Researcher: A tryptophan sits in a loop at the edge of this site, beside helices rich in alanine. The target is a lysozyme from Pseudomonadota.

Its sequence is: MQPTQAAIALVKASEGLHLTAYQDATGVYTIGFGHTDGVHPGMRIIEQQAEEFLAADLAMTGRAVSALVRVPLAQCQFDALTDFVFNLGQERLRKSTLLRLLNAGQLQAAAAQFKFWVLADGKPEPGLIKRRAAEAALFLVRPAGRTC

The starting minibinder is: MDYFSDDFFDFDSGSGKEMAKIFKEALKIAKKVAKFLGKINPKEFKKNLKEVMNKESLKKYLQ

Folding the sequences together gives this model.
């Protein structure tokens, strides 16, 4: 399963577009829509390159989701989890109660876990609260076969 | 109320206004997601957002 425009929309709604490399709050060089791999000081890109980085990053992130989830996923569930892992990393999903509930087939209980992942530097962050809420809301959309 | 429902937020303090702003911003994300997919039912997405951000869920964050 591959991420769709829903995952792209979640990332773009929460990540700003940066065409020149900058350091994030943790000192990591970042460009485009939250892209970090191979980024160096002074690096510049155009918007098309930012889109290509995002697509590749989401494809890799989607593979991490598929490696951790042992139950069938609807497309909207996959896209929501892909944004979650894109933002928080696969180790956080791997160790989460969210994943444990999801792999036990408890979909509603798993959806209720998104709201707990809202801390930045030990404090609730409004941007994370709204991002987790959008992910959970997408996760709960009823599938119509292969479409979201 | 077109954006959610007054019942979504139980506000006795200034934190209620802050949470209303956060919910409004989350609704903007929902609109962007629905726009890109074209196939996501926007009413269902909005309903799920309202349910996820119910006052009981939010009280645990606001203490």
């Amino acid at each position: 399963m591959q991420p769709t425009q829903a995952a792209i929309a979640l990332v773009k709604a929460s990540e700003g577009l940066h065409l020149t490399a900058y350091q994030d709050a943790t000192g990591v060089y970042t460009i485009g829509f939250g892209h970090t791999d191979g980024v160096h000081p002074g690096m510049r890109i155009i918007e098309q390159q930012a889109e290509e980085f995002l697509a590749a990053d989401l494809a890799m992130t989607g593979r991490a989701v598929s490696a951790l989830v042992r139950v069938p996923l609807a497309q909207c569930q996959f896209d929501a989890l892909t944004d979650f892992v894109f933002n928080l990393g696969q180790e956080r999903l791997r160790k989460s109660t969210l994943l444990r509930l999801l792999n036990a087939g408890q979909l509603q209980a798993a959806a209720a876990q998104f709201k707990f992942w809202v801390l930045a530097d030990g404090k609730p962050e409004p941007g994370l609260i709204k991002r987790r809420a959008a992910e959970a809301a997408l996760f709960l959309v009823r599938p119509a076969g292969r479409t979201c | 109320m077109d954006y959610f429902s007054d019942d979504f937020f139980d506000f006795d303090s200034g934190s209620g206004k802050e949470m209303a702003k956060i919910f409004k911003e989350a609704l903007k994300i929902a609109k962007k997601v629905a726009k890109f997919l074209g196939k996501i039912n926007p009413k269902e997405f909005k309903k799920n957002l309202k349910e996820v951000m119910n006052k009981e869920s939010l009280k645990k964050y606001l203490q």

Modeller: All the structures and binding effects here come from computation, not measurement. The starting design has no dependable predicted pose.

Researcher: Summarise the binding consequence of M1K, D6E, I22L and L58F together.

Modeller: Greatly enhanced binding is predicted, so this becomes the parent sequence. A defined pose appears, with binder Leu22 against target Pro126, Ile129 and Lys130. Binder Phe58 meets target Lys115, Val118, Ile129, Arg132 and Ala133, while positions 1 and 6 make no lasting contact. Nonpolar packing plausibly helps, though no edit is isolated.

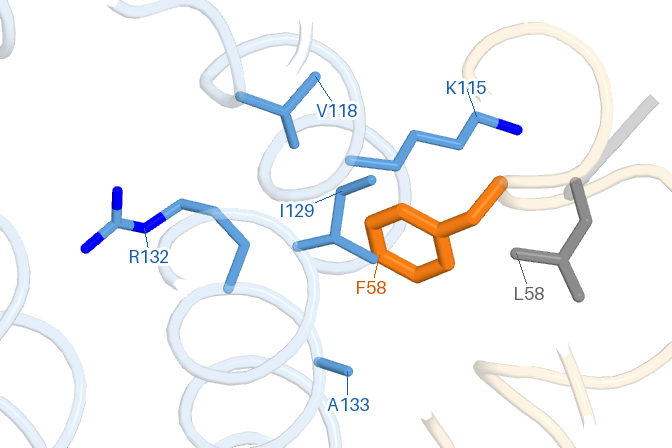
L58F beside target Lys115, Val118 and Ile129, with the old side chain gray, the new one orange and target residues blue. Here and below, any dashes link polar atoms that lie close in one sampled model; only those that persist from model to model count as bonds in the text.

Researcher: Real talk, are L27K and A30L bad news for binding?

Modeller: Yes, predicted binding suffers badly, and the pose becomes uncertain. Neither position, both in the binder's first helix, holds the target in the parent sequence, so contacts don't explain it.

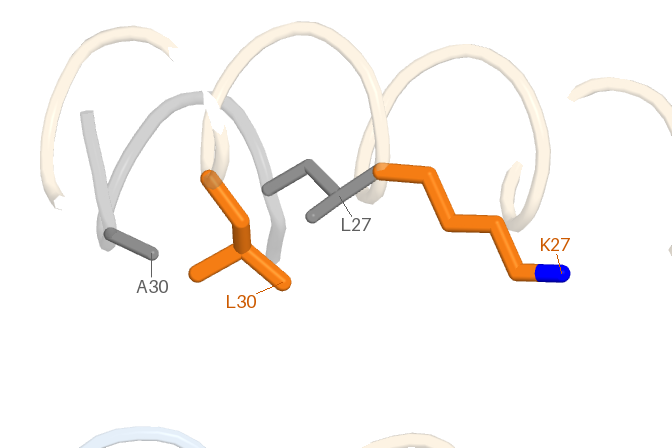
A30L and L27K laid onto the earlier pose, with no target residue close enough to draw.

Researcher: How would binding shift with L22F, F45L and N54D?

Modeller: It would likely weaken sharply, leaving no reliable pose. Binder Leu22 loses its fit by target Ile129, and Phe45, in the second helix, gives up target Ala137, Leu138 and Val141. Binder Asn54 has no contact to lose.

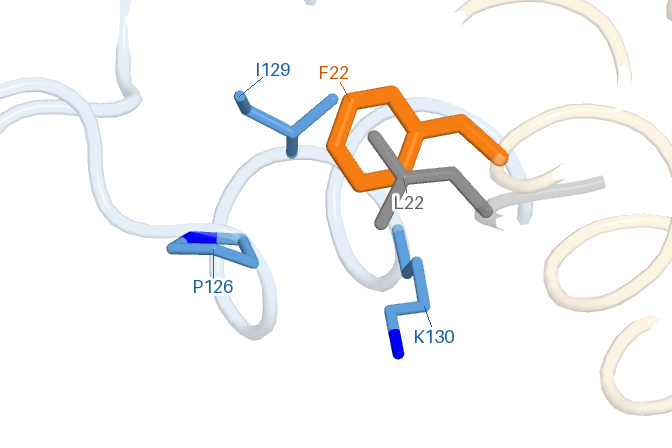
L22F with target Pro126, Ile129 and Lys130.

Researcher: Summarise the effect of L22M with F58Y.

Modeller: Much reduced binding is predicted, without a settled pose. Both edits alter the binder's packing around target Ile129. Methionine is more flexible than leucine, and tyrosine adds a hydroxyl that is costly to bury; either might be responsible.

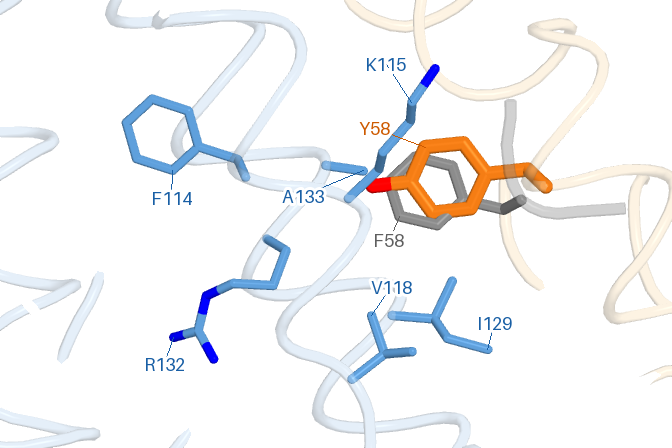
F58Y with target Phe114, Lys115, Val118 and Ile129.

Researcher: Are Y3K, L22F and F23K bad news?

Modeller: Yes, modelled binding falls steeply and the pose is lost. Of these binder residues, only Leu22 touches the target in the parent sequence. A ring may fit poorly there, though a charge at 23 could also disturb the fold.

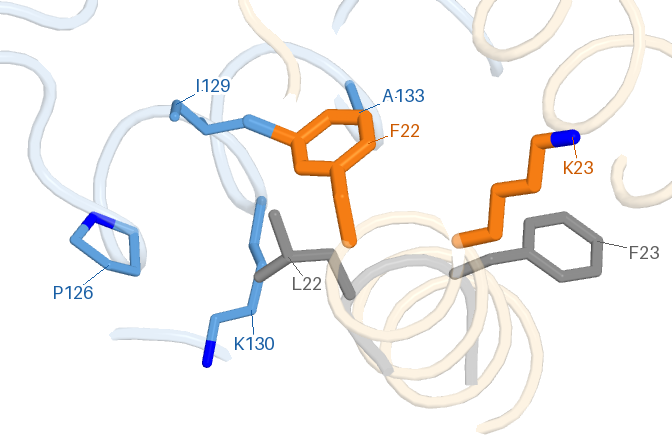
L22F and F23K near target Pro126, Ile129 and Lys130.

Researcher: How would binding shift with L22F, E44Q and F45L?

Modeller: It would probably weaken greatly. With no trustworthy pose, binder Glu44's packing on target Val141 and hydrogen bond to the Arg142 backbone disappear. L22F is the recurring suspect, but it never appears alone.

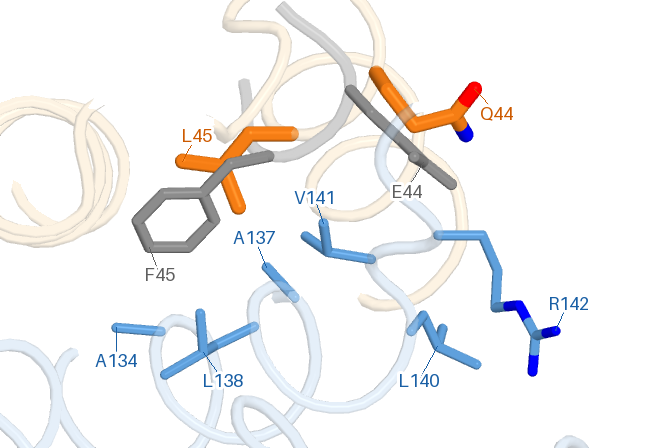
F45L and E44Q near target Leu138, Val141 and Arg142.

Researcher: Summarise the mutant carrying K32F and F45L.

Modeller: Essentially unaltered binding is predicted, so the parent sequence stays. The pose shifts, and binder Phe32 rests on target Ala9, which the lysine only grazes. Binder Leu45 keeps target Leu138 and Val141 but loses Ala137. Gains and losses may cancel, and F45L appears tolerable.

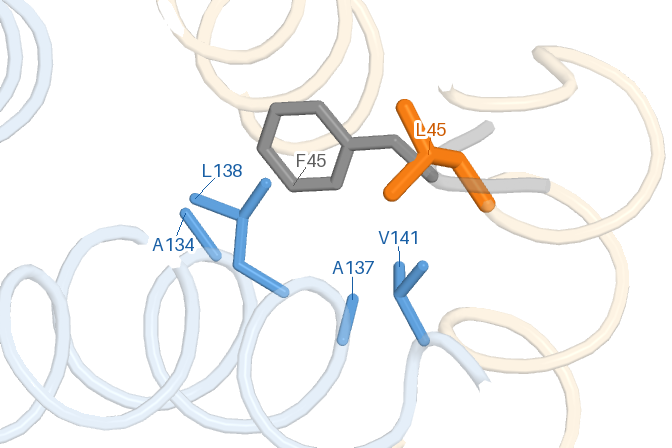
F45L with target Ala137, Leu138 and Val141.

Researcher: Are Y3K and A30L bad news?

Modeller: No, good news: predicted binding rises, and both edits carry forward. In a shifted pose, binder Leu30 reaches target Ala134, as does Ile29, while Lys3 stays free. Leucine may fill space beside that small alanine. This also casts suspicion on L27K in the earlier pairing.

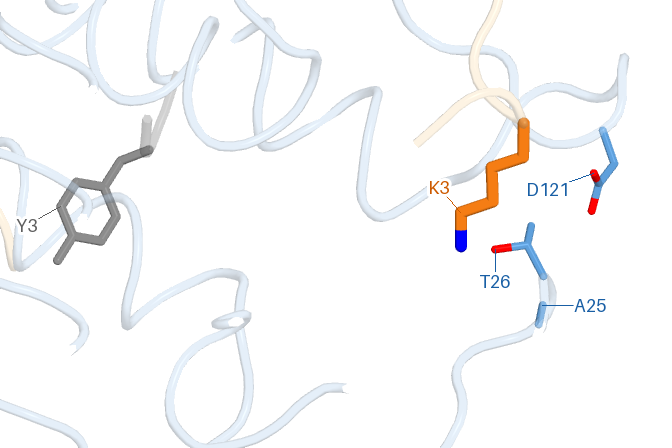
Y3K near target Ala25, Thr26 and Asp121, with the old binder laid onto the new pose.

Researcher: How would binding shift with D7E, F9K and L49A?

Modeller: It would likely drop a long way, with no clear pose. Binder Leu49 covers target Ala133 and Ala137 in the parent sequence, and alanine may leave a gap. The two loop positions have no stable contacts to lose.

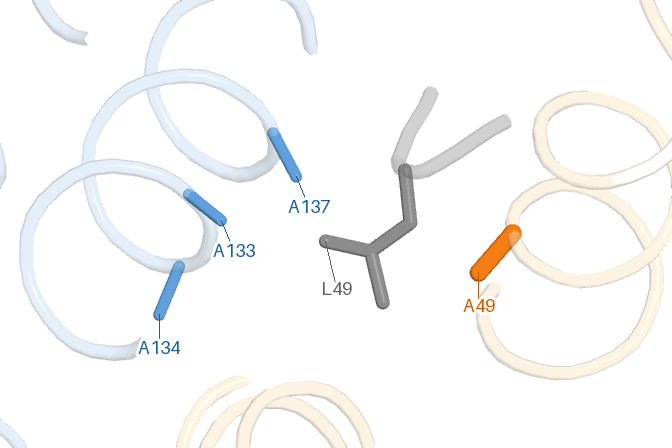
L49A laid onto the earlier pose, beside target Ala133, Ala134 and Ala137.

Researcher: Summarise E6I with I29W.

Modeller: Severely reduced binding is predicted, and the pose becomes unreliable. Binder Glu6 is unengaged in the parent sequence, but Ile29 nestles among target Ala13, Lys130 and Ala134. Tryptophan may be too bulky there.

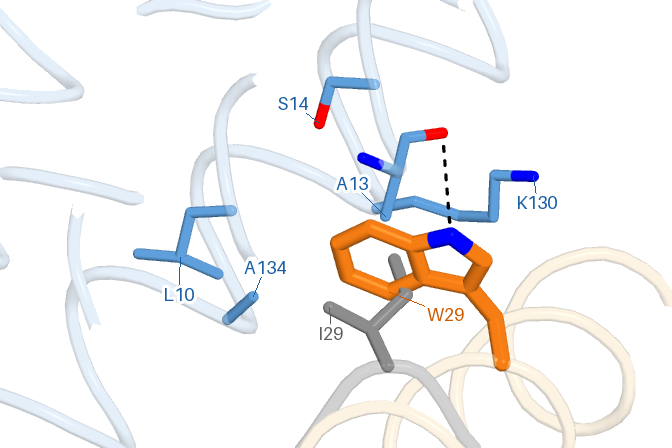
I29W with target Ala13, Lys130 and Ala134.

Researcher: Are F11W and A26F bad news?

Modeller: Yes, computed binding suffers heavily, with no convincing pose. Binder Ala26 lies against target Lys130, where a ring could push the helices apart. Binder Phe11 has no regular contact, though its edit could contribute.

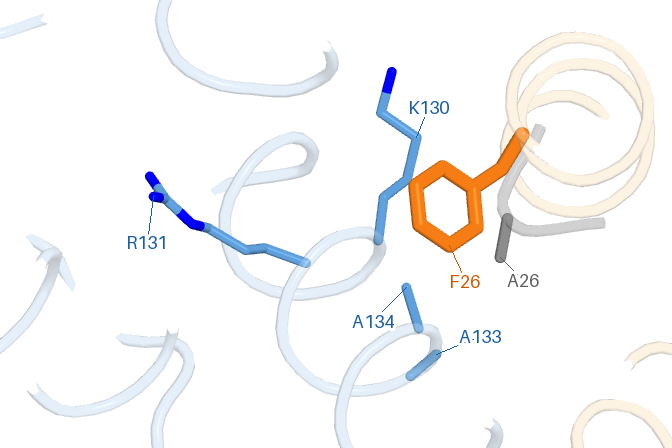
A26F with target Lys130, Arg131, Ala133 and Ala134.

Researcher: How would binding shift with K32E and F45L?

Modeller: It would probably strengthen, giving a new parent sequence. Binder Glu32 just brushes target Ala9, Leu45 retains the phenylalanine's hold on target Leu138 and Val141, and binder Leu37 regains target Leu138. An acid might suit this lysine- and arginine-rich site, but no direct charge pairing supports that.

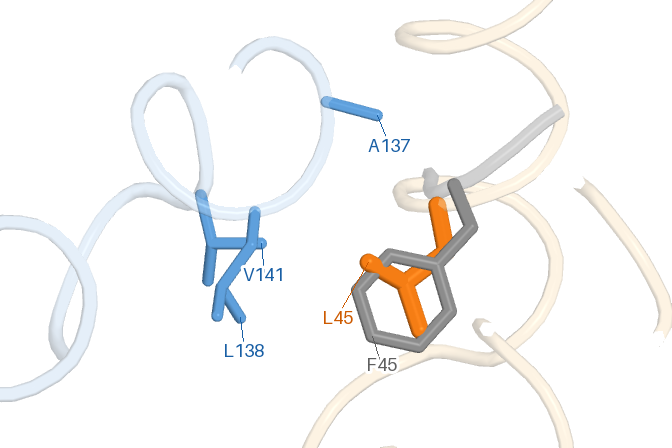
F45L with target Ala137, Leu138 and Val141.

Researcher: Summarise M19L with P42S.

Modeller: Greatly reduced binding is predicted, and the pose no longer holds. Neither residue, in the binder's first and second helices, consistently touches the target, so contacts offer no explanation.

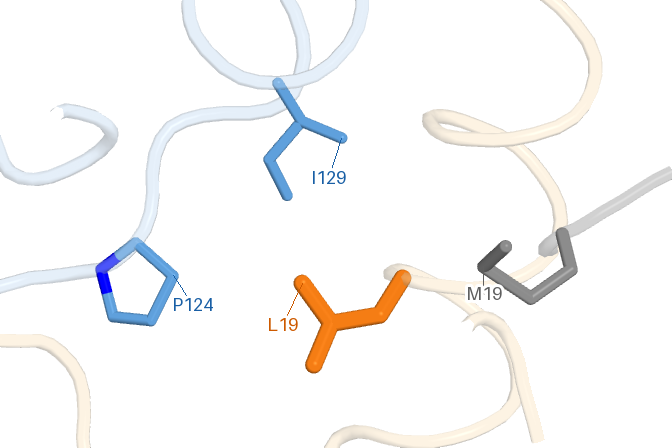
M19L laid onto the earlier pose, near target Pro124 and Ile129.

Researcher: Are G14L, I40K and N41Q bad news?

Modeller: No, modelled binding rises, and all three loop edits are kept. Binder Leu14 makes no contact, Lys40 gives up the isoleucine's packing on target Val141, and Gln41 skims target Ala144 and Gly145. As the pose shifts, binder Glu6 hydrogen-bonds to target Thr97, Asp7 pairs backbones with target Phe116, and Phe11 meets target Val118. The benefit may therefore be indirect, through this newly engaged loop.

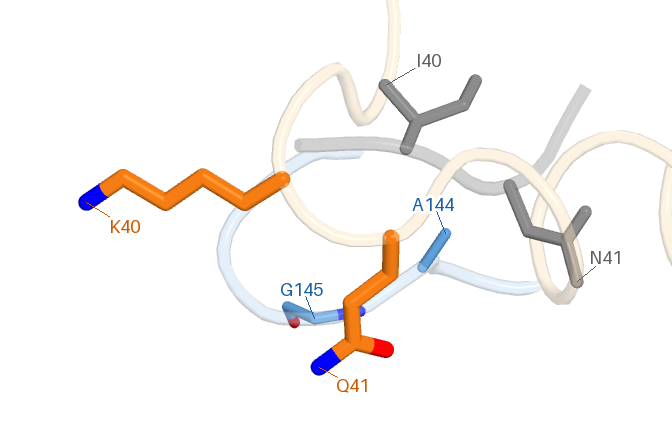
I40K and N41Q near target Ala144 and Gly145, with the old binder laid onto the new pose.

Researcher: How would binding shift with K3P and E6D?

Modeller: It would likely weaken. Binder Lys3's backbone hydrogen bond to target Asp121 goes, perhaps because proline lacks an amide hydrogen. The shorter Asp6 loses target Thr97 and Trp117, only grazing Phe116. The pose moves, and binder Phe4 leaves target Leu88 and Arg92.

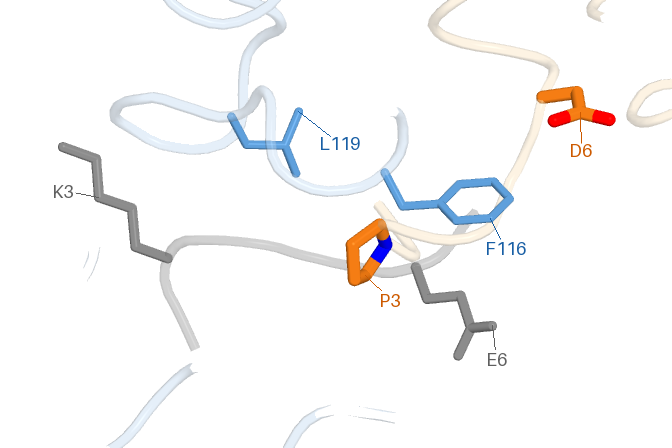
E6D and K3P near target Phe116 and Leu119, with the old binder laid onto the new pose.

Researcher: Summarise K3P, F4D and K40E together.

Modeller: Reduced binding is predicted. The bond to target Asp121 goes again, and binder Asp4 trades the ring's packing on target Leu88, Arg92, Ala120 and Leu128 for a hydrogen bond to the Thr97 backbone. That seems a poor exchange, especially as binder Glu6 and Asp7 lose their hydrogen bonds. Position 40 stays out of contact.

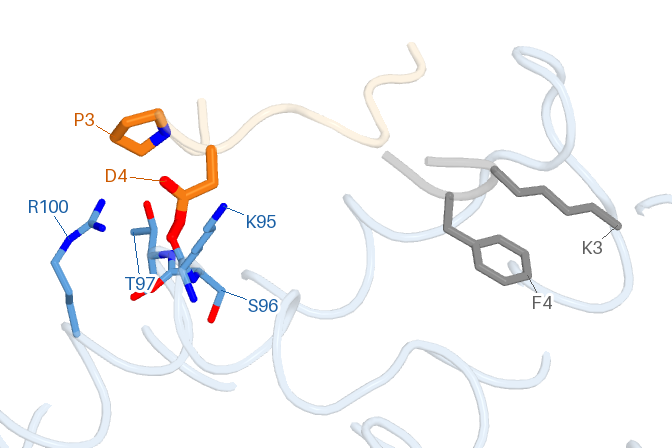
F4D and K3P near target Lys95, Ser96 and Thr97, with the old binder laid onto the new pose.

Researcher: Are A26Q and E32D bad news?

Modeller: Yes, predicted binding collapses, along with confidence in the pose. A larger residue again replaces binder Ala26 against target Lys130, suggesting little room. Aspartate at 32, near target Ala9, may also weaken the binder's helix.

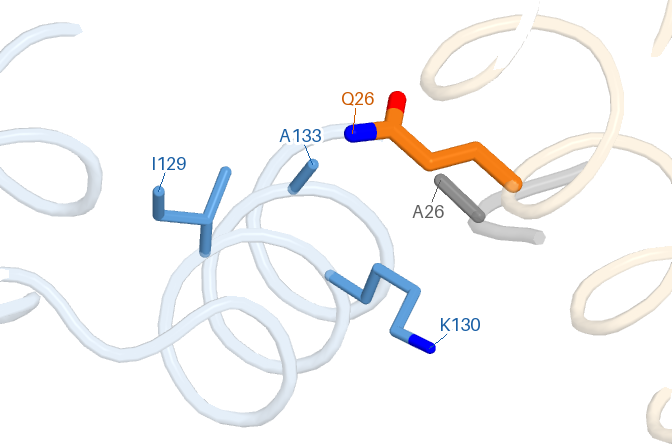
A26Q with target Ile129, Lys130 and Ala133.

Researcher: Which design comes out best?

Modeller: The mutant that adds G14L, I40K and N41Q. It also carries M1K, Y3K, D6E, I22L, A30L, K32E, F45L and L58F, and is predicted to bind far better than the start, with a confident interface.

Its sequence is: KDKFSEDFFDFDSLSGKEMAKLFKEALKILKEVAKFLGKKQPKELKKNLKEVMNKESFKKYLQ

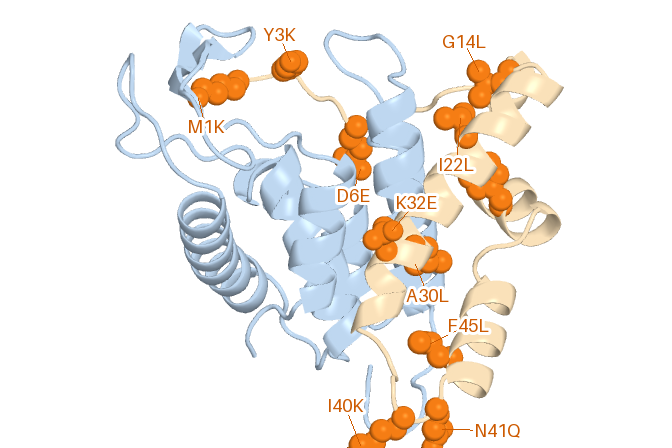
The final complex, target pale blue and binder pale orange, with side chains that differ from the start as orange spheres.

Researcher: What does this target want from a binder?

Modeller: The predictions favor medium-sized nonpolar side chains over its alanine-rich helices. That means binder Leu22 on target Pro126 and Ile129, Ile29 on Ala13 and Ala134, Leu30 on Ala137, Val33 on Leu10 and Leu138, and Leu49 and Val52 on Val141. Beside target Lys130, they favor a small binder Ala26 and a salt bridge from Glu25.

Rings suit other places: binder Phe4 on target Leu88 and Leu128, Phe11 on Val118, and Phe58 and Tyr61 around Ala133. The binder's opening loop supplies hydrogen bonds, from the Lys3 and Asp7 backbones to target Asp121 and Phe116, and from Glu6 to Thr97.

The predictions disfavor rings at binder positions 22 and 29, enlarging 26, shrinking 49, proline at 3, and aspartate at 4 or 6. Each warning is an inference from mutants with several edits.